# Nanobody designs against a bacterial pyridoxamine 5'-phosphate oxidase N-terminal domain-containing protein

The surface covered by the nanobody spanned a largely hydrophobic helical stretch, neighbouring strands, and a rim rich in lysine and arginine. It belonged to a bacterial pyridoxamine 5'-phosphate oxidase N-terminal domain-containing protein. All structures were computed, and each change in binding was a model's assessment of the interface, not a measurement.

Target sequence: MNDATRLLGEQQYVELTTFRRNGTPVATPVWIAPDGDDLLIVTVDDTGKTKRLAHTARVELRPCDMRGRVDTDAPRYAARARVERGEAAVARVKKAVGAKYGWWYRALTLFEPVLDRLPGRKVRAAIIVTDVELLES

Starting nanobody: EVQLVESGGGLVQAGGSLRLSCVASGIEDGMEFMAWYRQPPGNERDWVATILYSVTKYADSVKGRFTVSRDNAKNTLYLQMNSLEPEDTATYYCWDFFIPIWGQGTLVTVSS

Structure prediction before any mutation:
């Protein structure tokens, strides 16, 4: 695991930026946890993030605070991301996020039966982040 | 920038009602899985209510008195609180399950 991946994986709150086809950045805070050399993000499939990643694997990451605010001087990281679907991918990301954010996992278990029965495209997915590199400012 | 901003708190006598609002700005993925939490003075945050699409669930202590609802056109989550009790005194926070941020909360004080 390189230092950039480790430092991001240690951050409590991280902002993920994905890009529209026209290059417009869209930033949102995410649940993110390390697993081996990867960073894993839990998300709902067929949302803005997963739709944008279908067109480009390029992402950027920045630490943020618990209010979602990013300091002007916060480091910026470039990375690549892909969406992984299916039971194994979801189990992997839930385990990693649960290990980092314990209370999140407990909250999830109260609603797991409802989440598992969501109709259509509203199932959970994993975003796998790789090739993390600090951007020089 | 994504933000959650709670409002509608205040001082109310026991038996009274308040309606809390949570306005989300900058969100793209909708407010489909949202919750209300509260933090009584000197205590940890407690779950109050959840709305997942059309399904709602409530903590036993508020069931029958509180109603959670959502207006997606306004990106706003609501908590209607009726028959308030002194034990309901807390700072109330809204929560999006998939966007891990907190607002500053809105204080509800219920006097006896």
């Amino acid at each position: 695991m390189n230092d950039a991946t480790r430092l991001l994986g240690e951050q409590q709150y991280v902002e993920l930026t994905t890009f529209r086809r026209n290059g417009t950045p869209v930033a949102t805070p995410v649940w993110i946890a390390p697993d081996g050399d990867d960073l894993l993000i839990v998300t709902v499939d067929d949302t803005g993030k997963t739709k944008r990643l279908a067109h480009t694997a390029r992402v950027e990451l920045r630490p943020c605070d618990m209010r979602g605010r990013v300091d002007t001087d916060a480091p910026r990281y470039a990375a690549r991301a892909r969406v992984e679907r299916g039971e194994a991918a979801v189990a992997r990301v839930k385990k990693a996020v649960g290990a980092k954010y314990g209370w999140w996992y407990r909250a999830l278990t109260l609603f797991e039966p409802v989440l598992d029965r969501l109709p259509g495209r509203k199932v959970r997915a994993a975003i796998i982040v790789t090739d993390v590199e600090l951007l020089e400012s | 920038e994504v933000q959650l901003v709670e409002s509608g708190g205040g001082l109310v006598q026991a038996g009274g009602s308040l309606r809390l609002s949570c306005v989300a700005s900058g969100i793209e993925d909708g407010m489909e899985f949202m919750a209300w939490y509260r933090q009584p003075p000197g205590n940890e945050r407690d779950w109050v209510a959840t709305i997942l699409y059309s399904v709602t669930k409530y903590a036993d202590s508020v069931k029958g008195r509180f109603t959670v609802s959502r207006d997606n056109a306004k990106n706003t989550l609501y908590l209607q609180m009726n028959s308030l009790e002194p034990e309901d005194t807390a700072t109330y926070y809204c929560w999006d399950f998939f966007i891990p941020i907190w607002g500053q909360g809105t204080l509800v004080t219920v006097s006896s």

Numbering runs sequentially along each chain, without an antibody scheme, and all mutations were in the nanobody. Each design was built on and compared with the reference, the best design up to that point, beginning with the starting nanobody.

Design 1. p.Asp29Pro + p.Ile99Phe changed a CDR1 aspartate that touched target Thr47 and formed a salt bridge with Lys49, and a CDR3 isoleucine resting on target Pro29. Predicted binding was much weaker. The model could not place the nanobody reliably; lost charge, a constrained backbone or aromatic bulk may have contributed.

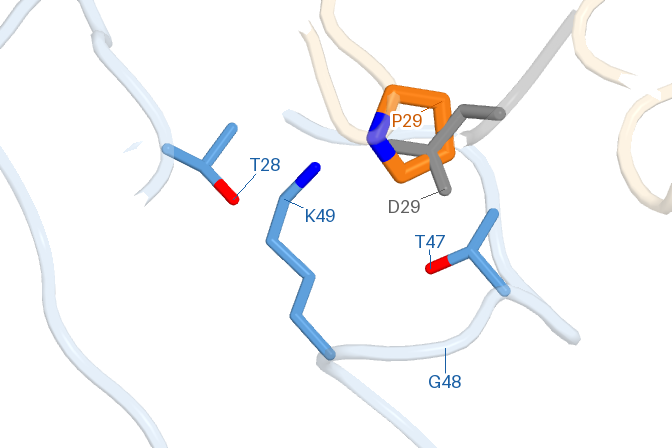
p.Asp29Pro near target Thr47, Gly48 and Lys49, with the old side chain gray, the new one orange and target residues blue. Dashes in these pictures mark polar contacts in a single prediction; some don't hold up in repeat predictions, and the text doesn't count them.

Design 2. p.Glu28Gln + p.Tyr53Gln replaced the CDR1 salt-bridge partner of target Arg52 and a CDR2 ring lying against target Leu118 and Lys122. The pair was predicted to be severely damaging. No dependable complex emerged, possibly because glutamine supplies neither a negative charge nor a broad packing surface.

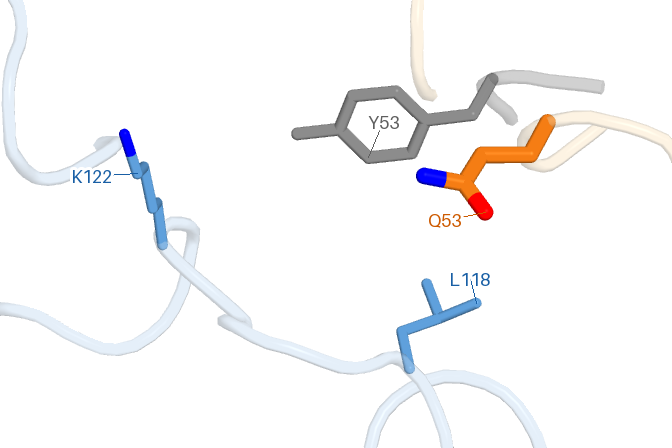
p.Tyr53Gln beside target Leu118 and Lys122.

Design 3. p.Asp29Tyr + p.Trp95Leu + p.Phe98Ile altered the partner of target Lys49 and two CDR3 aromatics: Trp95 met target Trp31 and Trp103, and Phe98 met target Val44. By the model, this design was far less likely to bind. Its placement was uncertain, and the lost charge could not be separated from the lost rings.

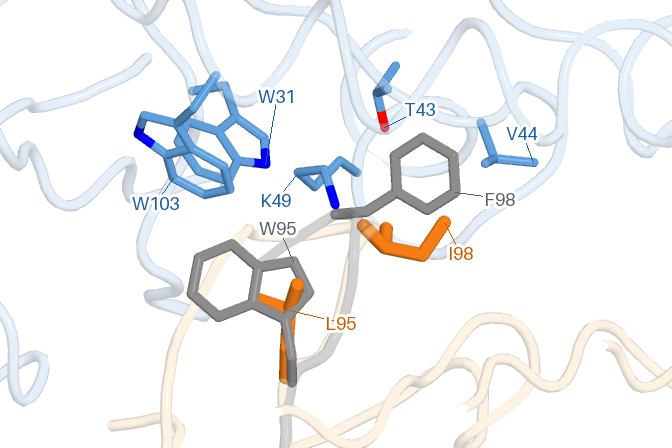
p.Phe98Ile and p.Trp95Leu, laid onto the earlier design's pose, with target Trp31, Val44 and Trp103.

Design 4. In p.Asp29Glu + p.Phe98Val + p.Ile101Pro, the old residues touched target Thr47 and Lys49, Val44, and Pro29, Met66 and Arg67, respectively. The combination was predicted to destabilize the complex greatly. No trustworthy contacts could be read. The acidic charge was retained, so suspicion fell more on the reshaped CDR3.

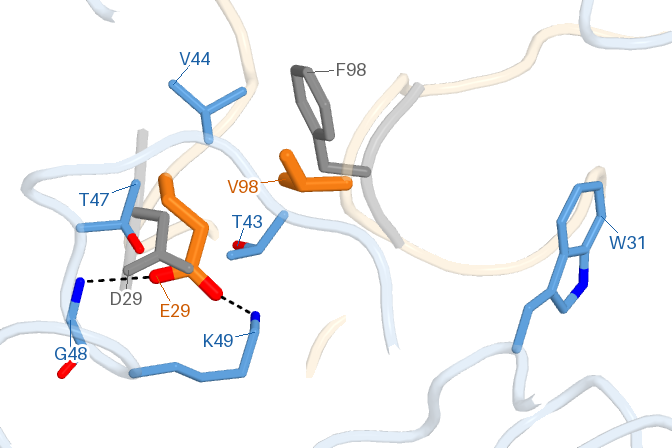
p.Phe98Val and p.Asp29Glu with target Val44, Thr47 and Lys49.

Design 5. p.Lys57Val + p.Ile99Tyr + p.Pro100Met changed a CDR2 lysine against target Phe111, the isoleucine on target Pro29, and a proline lying along target Pro29, Val30 and Trp31. Predicted binding weakened sharply. The binding mode was unresolved. As in design 1, an aromatic at nanobody position 99 may have been too bulky, though losing the rigid proline was also a plausible cause.

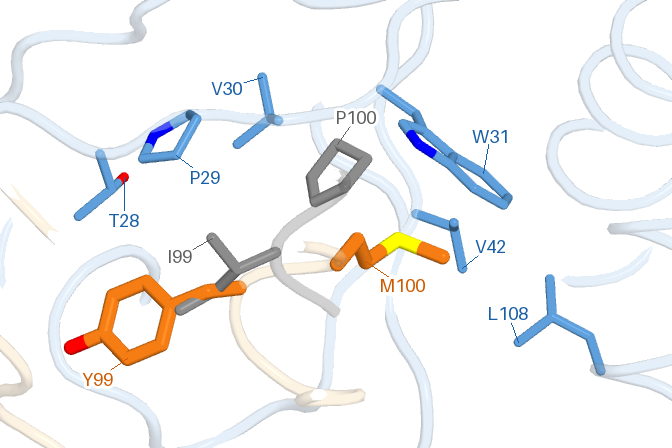
p.Pro100Met and p.Ile99Tyr beside target Pro29, Val30 and Trp31.

Design 6. p.Asp29Glu + p.Phe97Pro lengthened the acid facing target Thr47 and Lys49 and replaced a CDR3 residue whose backbone hydrogen-bonded to target Trp31. The pair was predicted to be tolerated, with little change, and the reference stayed. Glu29 kept the salt bridge, while Pro97 kept the hydrogen bond and reached target Leu108. Nanobody Val55 also met target Leu118. A bond made through the backbone probably did not need the ring.

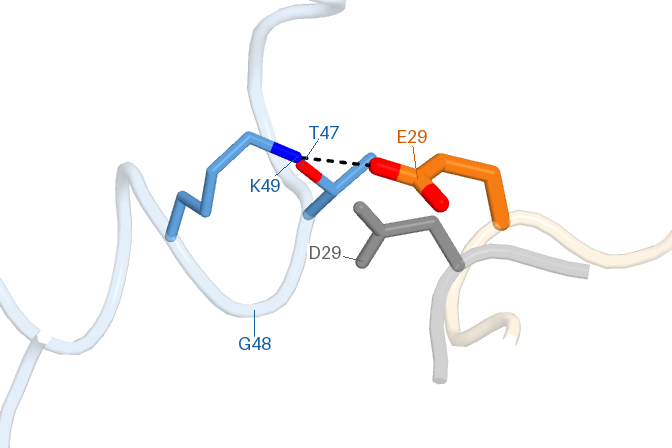
p.Asp29Glu next to target Thr47, Gly48 and Lys49.

Design 7. p.Phe33Tyr + p.Lys57Trp changed a CDR1 ring touching target Phe111 and Leu115, and the lysine that also touched Phe111. Predicted binding was stronger, and this became the reference. Tyr33 retained only target Leu115, while Trp57 covered target Phe111 and Val114. An indole plausibly suited this hydrophobic helix better than a charged chain, although neither mutation was tested alone.

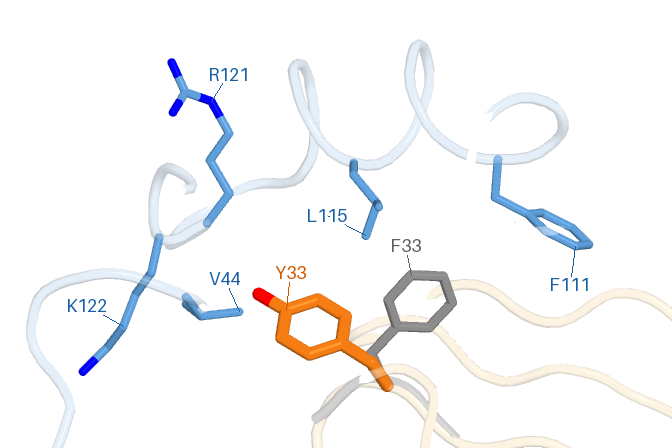
p.Phe33Tyr with target Phe111, Leu115 and Lys122.

Design 8. p.Glu28Leu + p.Leu52Ile + p.Ile101Val altered the partner of target Arg52, a CDR2 leucine on target Phe111 and Leu115, and an isoleucine spanning target Pro29 and Met66 to Gly68. The model judged binding far less likely. Leu28 lost the salt bridge and only grazed target Thr28, Ile52 shifted to target Leu115 and Leu118, and Val101 kept just target Pro29 and Arg67. The missing charge and shorter reach could both have mattered.

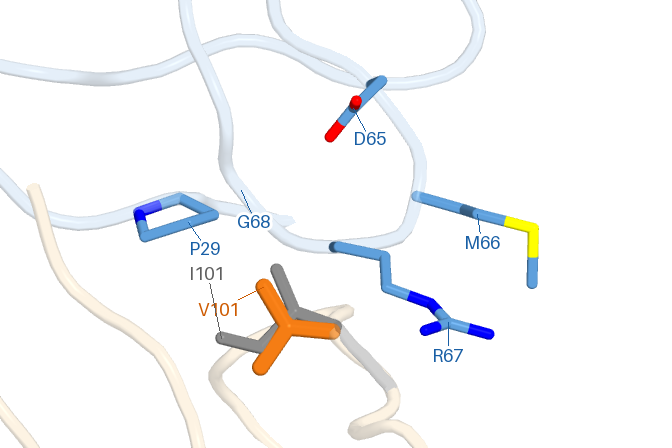
p.Ile101Val with target Pro29, Met66, Arg67 and Gly68.

Design 9. p.Glu32Phe + p.Phe98Leu + p.Ile99Pro replaced a CDR1 glutamate without a steady contact, a ring touching target Val44, Leu108 and Arg124, and the isoleucine on target Pro29. The set was predicted to be advantageous and was carried forward. Phe32 reached target Val44, Leu115 and Lys122, Leu98 only brushed the strands, and Pro99 stayed on target Pro29. Nanobody Tyr33 gained a hydrogen bond to the target Phe111 backbone. The new ring may have filled space vacated by Phe98, with proline stiffening CDR3.

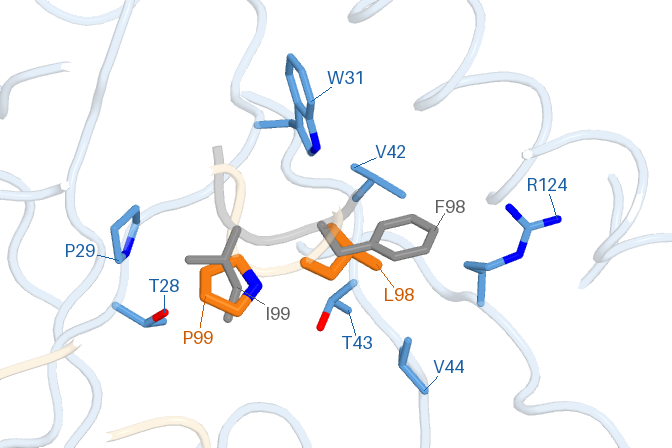
p.Phe98Leu and p.Ile99Pro with target Pro29, Trp31 and Val42 to Val44.

Design 10. p.Gly30Pro + p.Thr56Leu changed a CDR1 and a CDR2 residue, neither in steady contact with the target. They were predicted to stabilize the complex, giving a new reference. Neither new residue made a steady contact, but nanobody Leu98 settled onto target Val42 and Thr43, and Gln104 hydrogen-bonded to target Arg67. The effect was presumably indirect, perhaps through a more rigid CDR1.

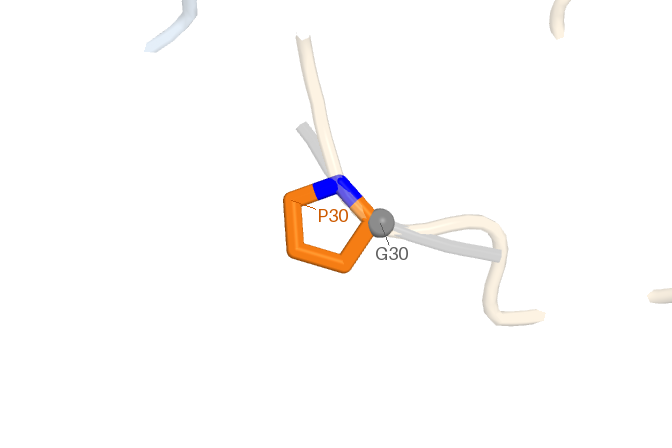
p.Gly30Pro, with no target residue close enough to be drawn.

Design 11. p.Thr50Leu + p.Leu98Ser changed a CDR2 threonine against target Phe111 and the leucine on target Val42 and Thr43. Much weaker binding was predicted. Leu50 still met Phe111, but Ser98 touched target Val44 instead, and nanobody Tyr33 lost its hydrogen bond to the target Leu110 backbone. Serine may have been too small and polar for the strand, or Leu50 may have crowded the helix.

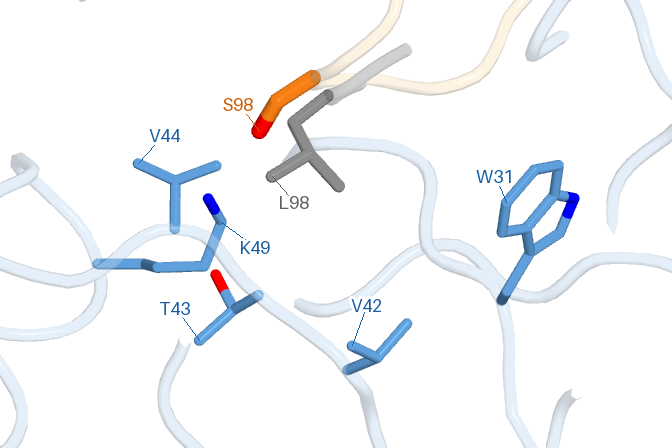
p.Leu98Ser near target Val42, Thr43 and Val44.

Design 12. p.Glu28Gly + p.Tyr33Thr removed the acid touching target Gly48 and Arg52, and a tyrosine that by now lay against target Thr109, Phe111 and Glu112 and hydrogen-bonded to the backbone of Leu108, Leu110 and Phe111. The model predicted severe damage to binding. It found no reliable arrangement. Glycine cannot form a salt bridge, and threonine was probably too short to reach the helix backbone.

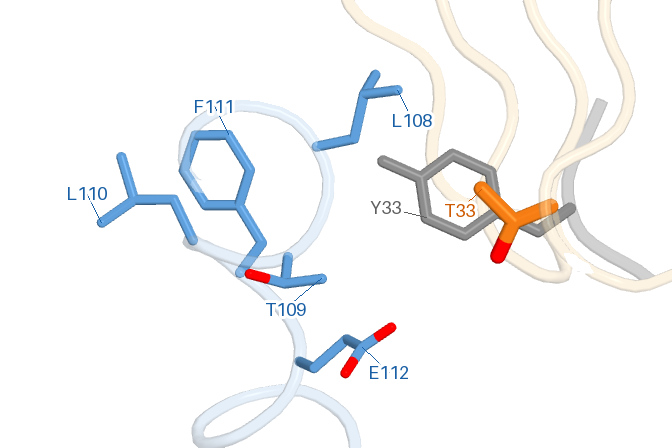
p.Tyr33Thr beside target Leu108 to Glu112.

Design 13. p.Val55Glu + p.Ile101Lys put charges in place of a CDR2 valine that grazed target Leu118 and the isoleucine between target Pro29 and Arg67. This design was far less likely to bind, by the model. Its position on the target was uncertain. Lysine beside Arg67 might have been repelled, and glutamate would be a poor partner for leucine.

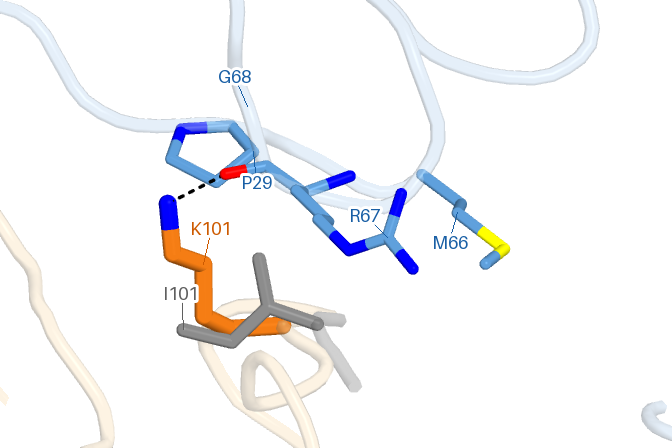
p.Ile101Lys near target Pro29, Met66 and Arg67.

Design 14. p.Phe32Trp + p.Leu52Ile changed the ring on target Val44 and Leu115 and the leucine on target Val114, Leu115 and Leu118. The pair was predicted to destabilize the complex greatly. Trp32 had no steady contact, Ile52 touched target Phe111 and Leu115, and nanobody Glu28 and Asp29 both lost target Gly48. The larger ring may not have fitted, while isoleucine, also present in design 8, may have branched too near the backbone.

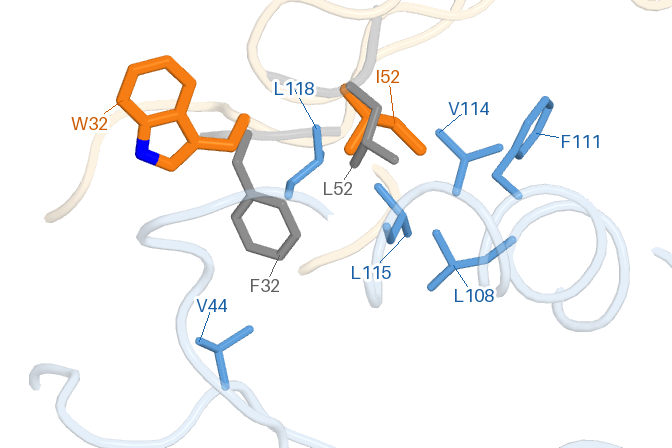
p.Leu52Ile and p.Phe32Trp with target Val44, Phe111, Val114, Leu115 and Leu118.

Design 15. p.Asp29Glu + p.Leu98Tyr replaced an aspartate that touched target Thr47 and now hydrogen-bonded to the Gly48 backbone, and the leucine on target Val42 and Thr43. Predicted binding was weaker. Glu29 lost that hydrogen bond. Tyr98 added target Val44 and Arg124 and a hydrogen bond to Glu112, but nanobody Tyr33 lost its hold on target Thr109 and Leu110. The extra contacts apparently did not make up for the disturbance nearby.

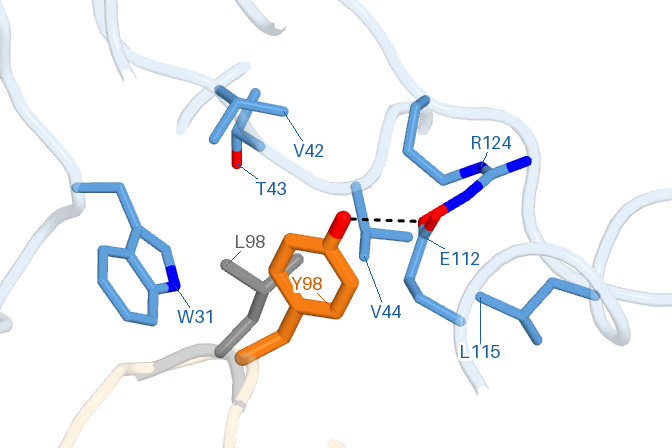
p.Leu98Tyr with target Val42 to Val44, Glu112 and Arg124.

Design 16. p.Tyr33Trp + p.Trp57Lys changed the tyrosine bonded to the target's helix backbone and the tryptophan over target Phe111 and Val114. The model rated this design less likely to bind. Trp33 touched only target Leu108, without the hydrogen bonds, and Lys57 kept only target Phe111. Losing the hydroxyl and the cover over Val114 probably loosened the fit along the helix.

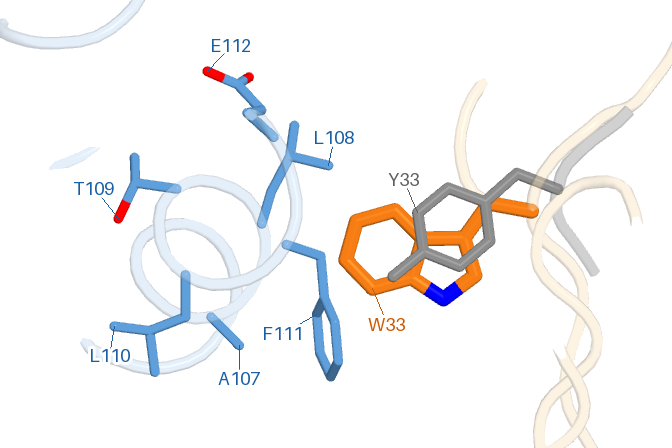
p.Tyr33Trp beside target Leu108 to Glu112.

Design 17. p.Phe32Met + p.Phe97Asp replaced the ring on target Val44 and Leu115, and one that lay against target Trp31, Thr109 and Glu112 while its backbone bonded to Trp31. The pair was predicted to be highly damaging. Met32 made no steady contact. Asp97 formed a salt bridge with target Arg124 but lost the former contacts, and nanobody Tyr33 lost hydrogen bonds to the helix. The new ion pair seemingly could not replace the hydrophobic packing.

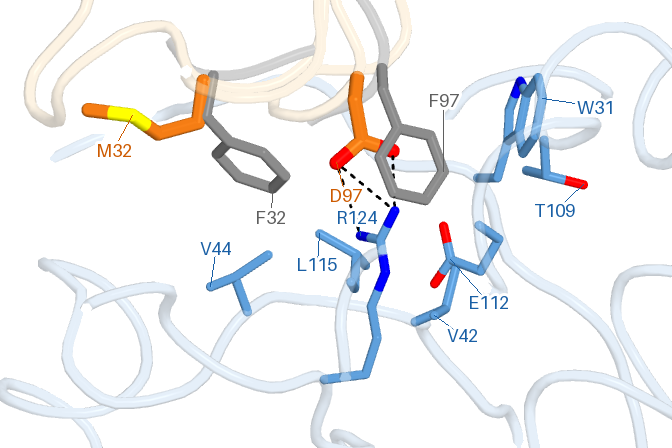
p.Phe97Asp and p.Phe32Met with target Trp31, Val44, Glu112, Leu115 and Arg124.

The best design overall was design 10, carrying p.Gly30Pro + p.Glu32Phe + p.Phe33Tyr + p.Thr56Leu + p.Lys57Trp + p.Phe98Leu + p.Ile99Pro. Its interface was modelled with confidence, and its predicted binding was far stronger than that of the starting nanobody.

Final nanobody: EVQLVESGGGLVQAGGSLRLSCVASGIEDPMFYMAWYRQPPGNERDWVATILYSVLWYADSVKGRFTVSRDNAKNTLYLQMNSLEPEDTATYYCWDFLPPIWGQGTLVTVSS

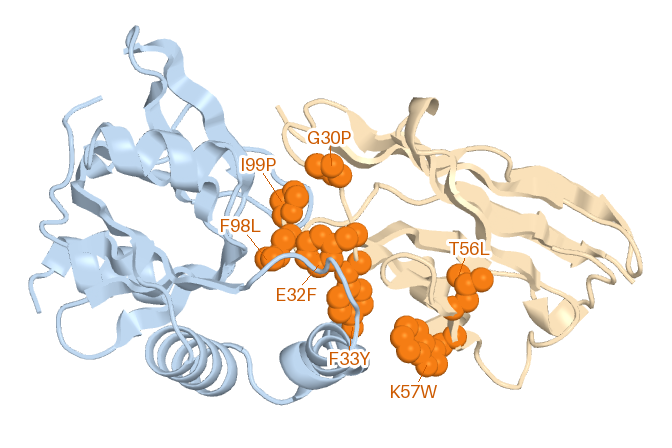
The whole final complex, with the target pale blue, the nanobody pale orange and side chains that differ from the start as orange spheres.

Because mutations always came in groups, the preferences at individual positions remained inferences. Along the target helix from Leu108 to Leu115, the predictions favored closely fitted hydrophobic groups from the nanobody: Tyr33 with hydrogen bonds to the backbone, Trp57 over Phe111 and Val114, Leu52 alongside, and Phe32 bridging to the Val44 strand. On the target strands, they favored a compact CDR3, with Leu98 against Val42 and Thr43, and Pro99, Pro100 and Ile101 around target Pro29. Nanobody position 97 did best with a nonpolar residue that preserved the backbone bond to target Trp31. At the rim, the model favored nanobody Glu28 paired with target Arg52 and Asp29 beside target Gly48. Nanobody Pro30 and Leu56 were favored as a pair despite making no steady contact.

The predictions disfavored designs that removed the acid at nanobody position 28 or 29, put an aromatic at 99 or isoleucine at 52, introduced charge at 97 or 101, or replaced Phe32, Tyr33 or Leu98 with larger or smaller side chains once these were in place.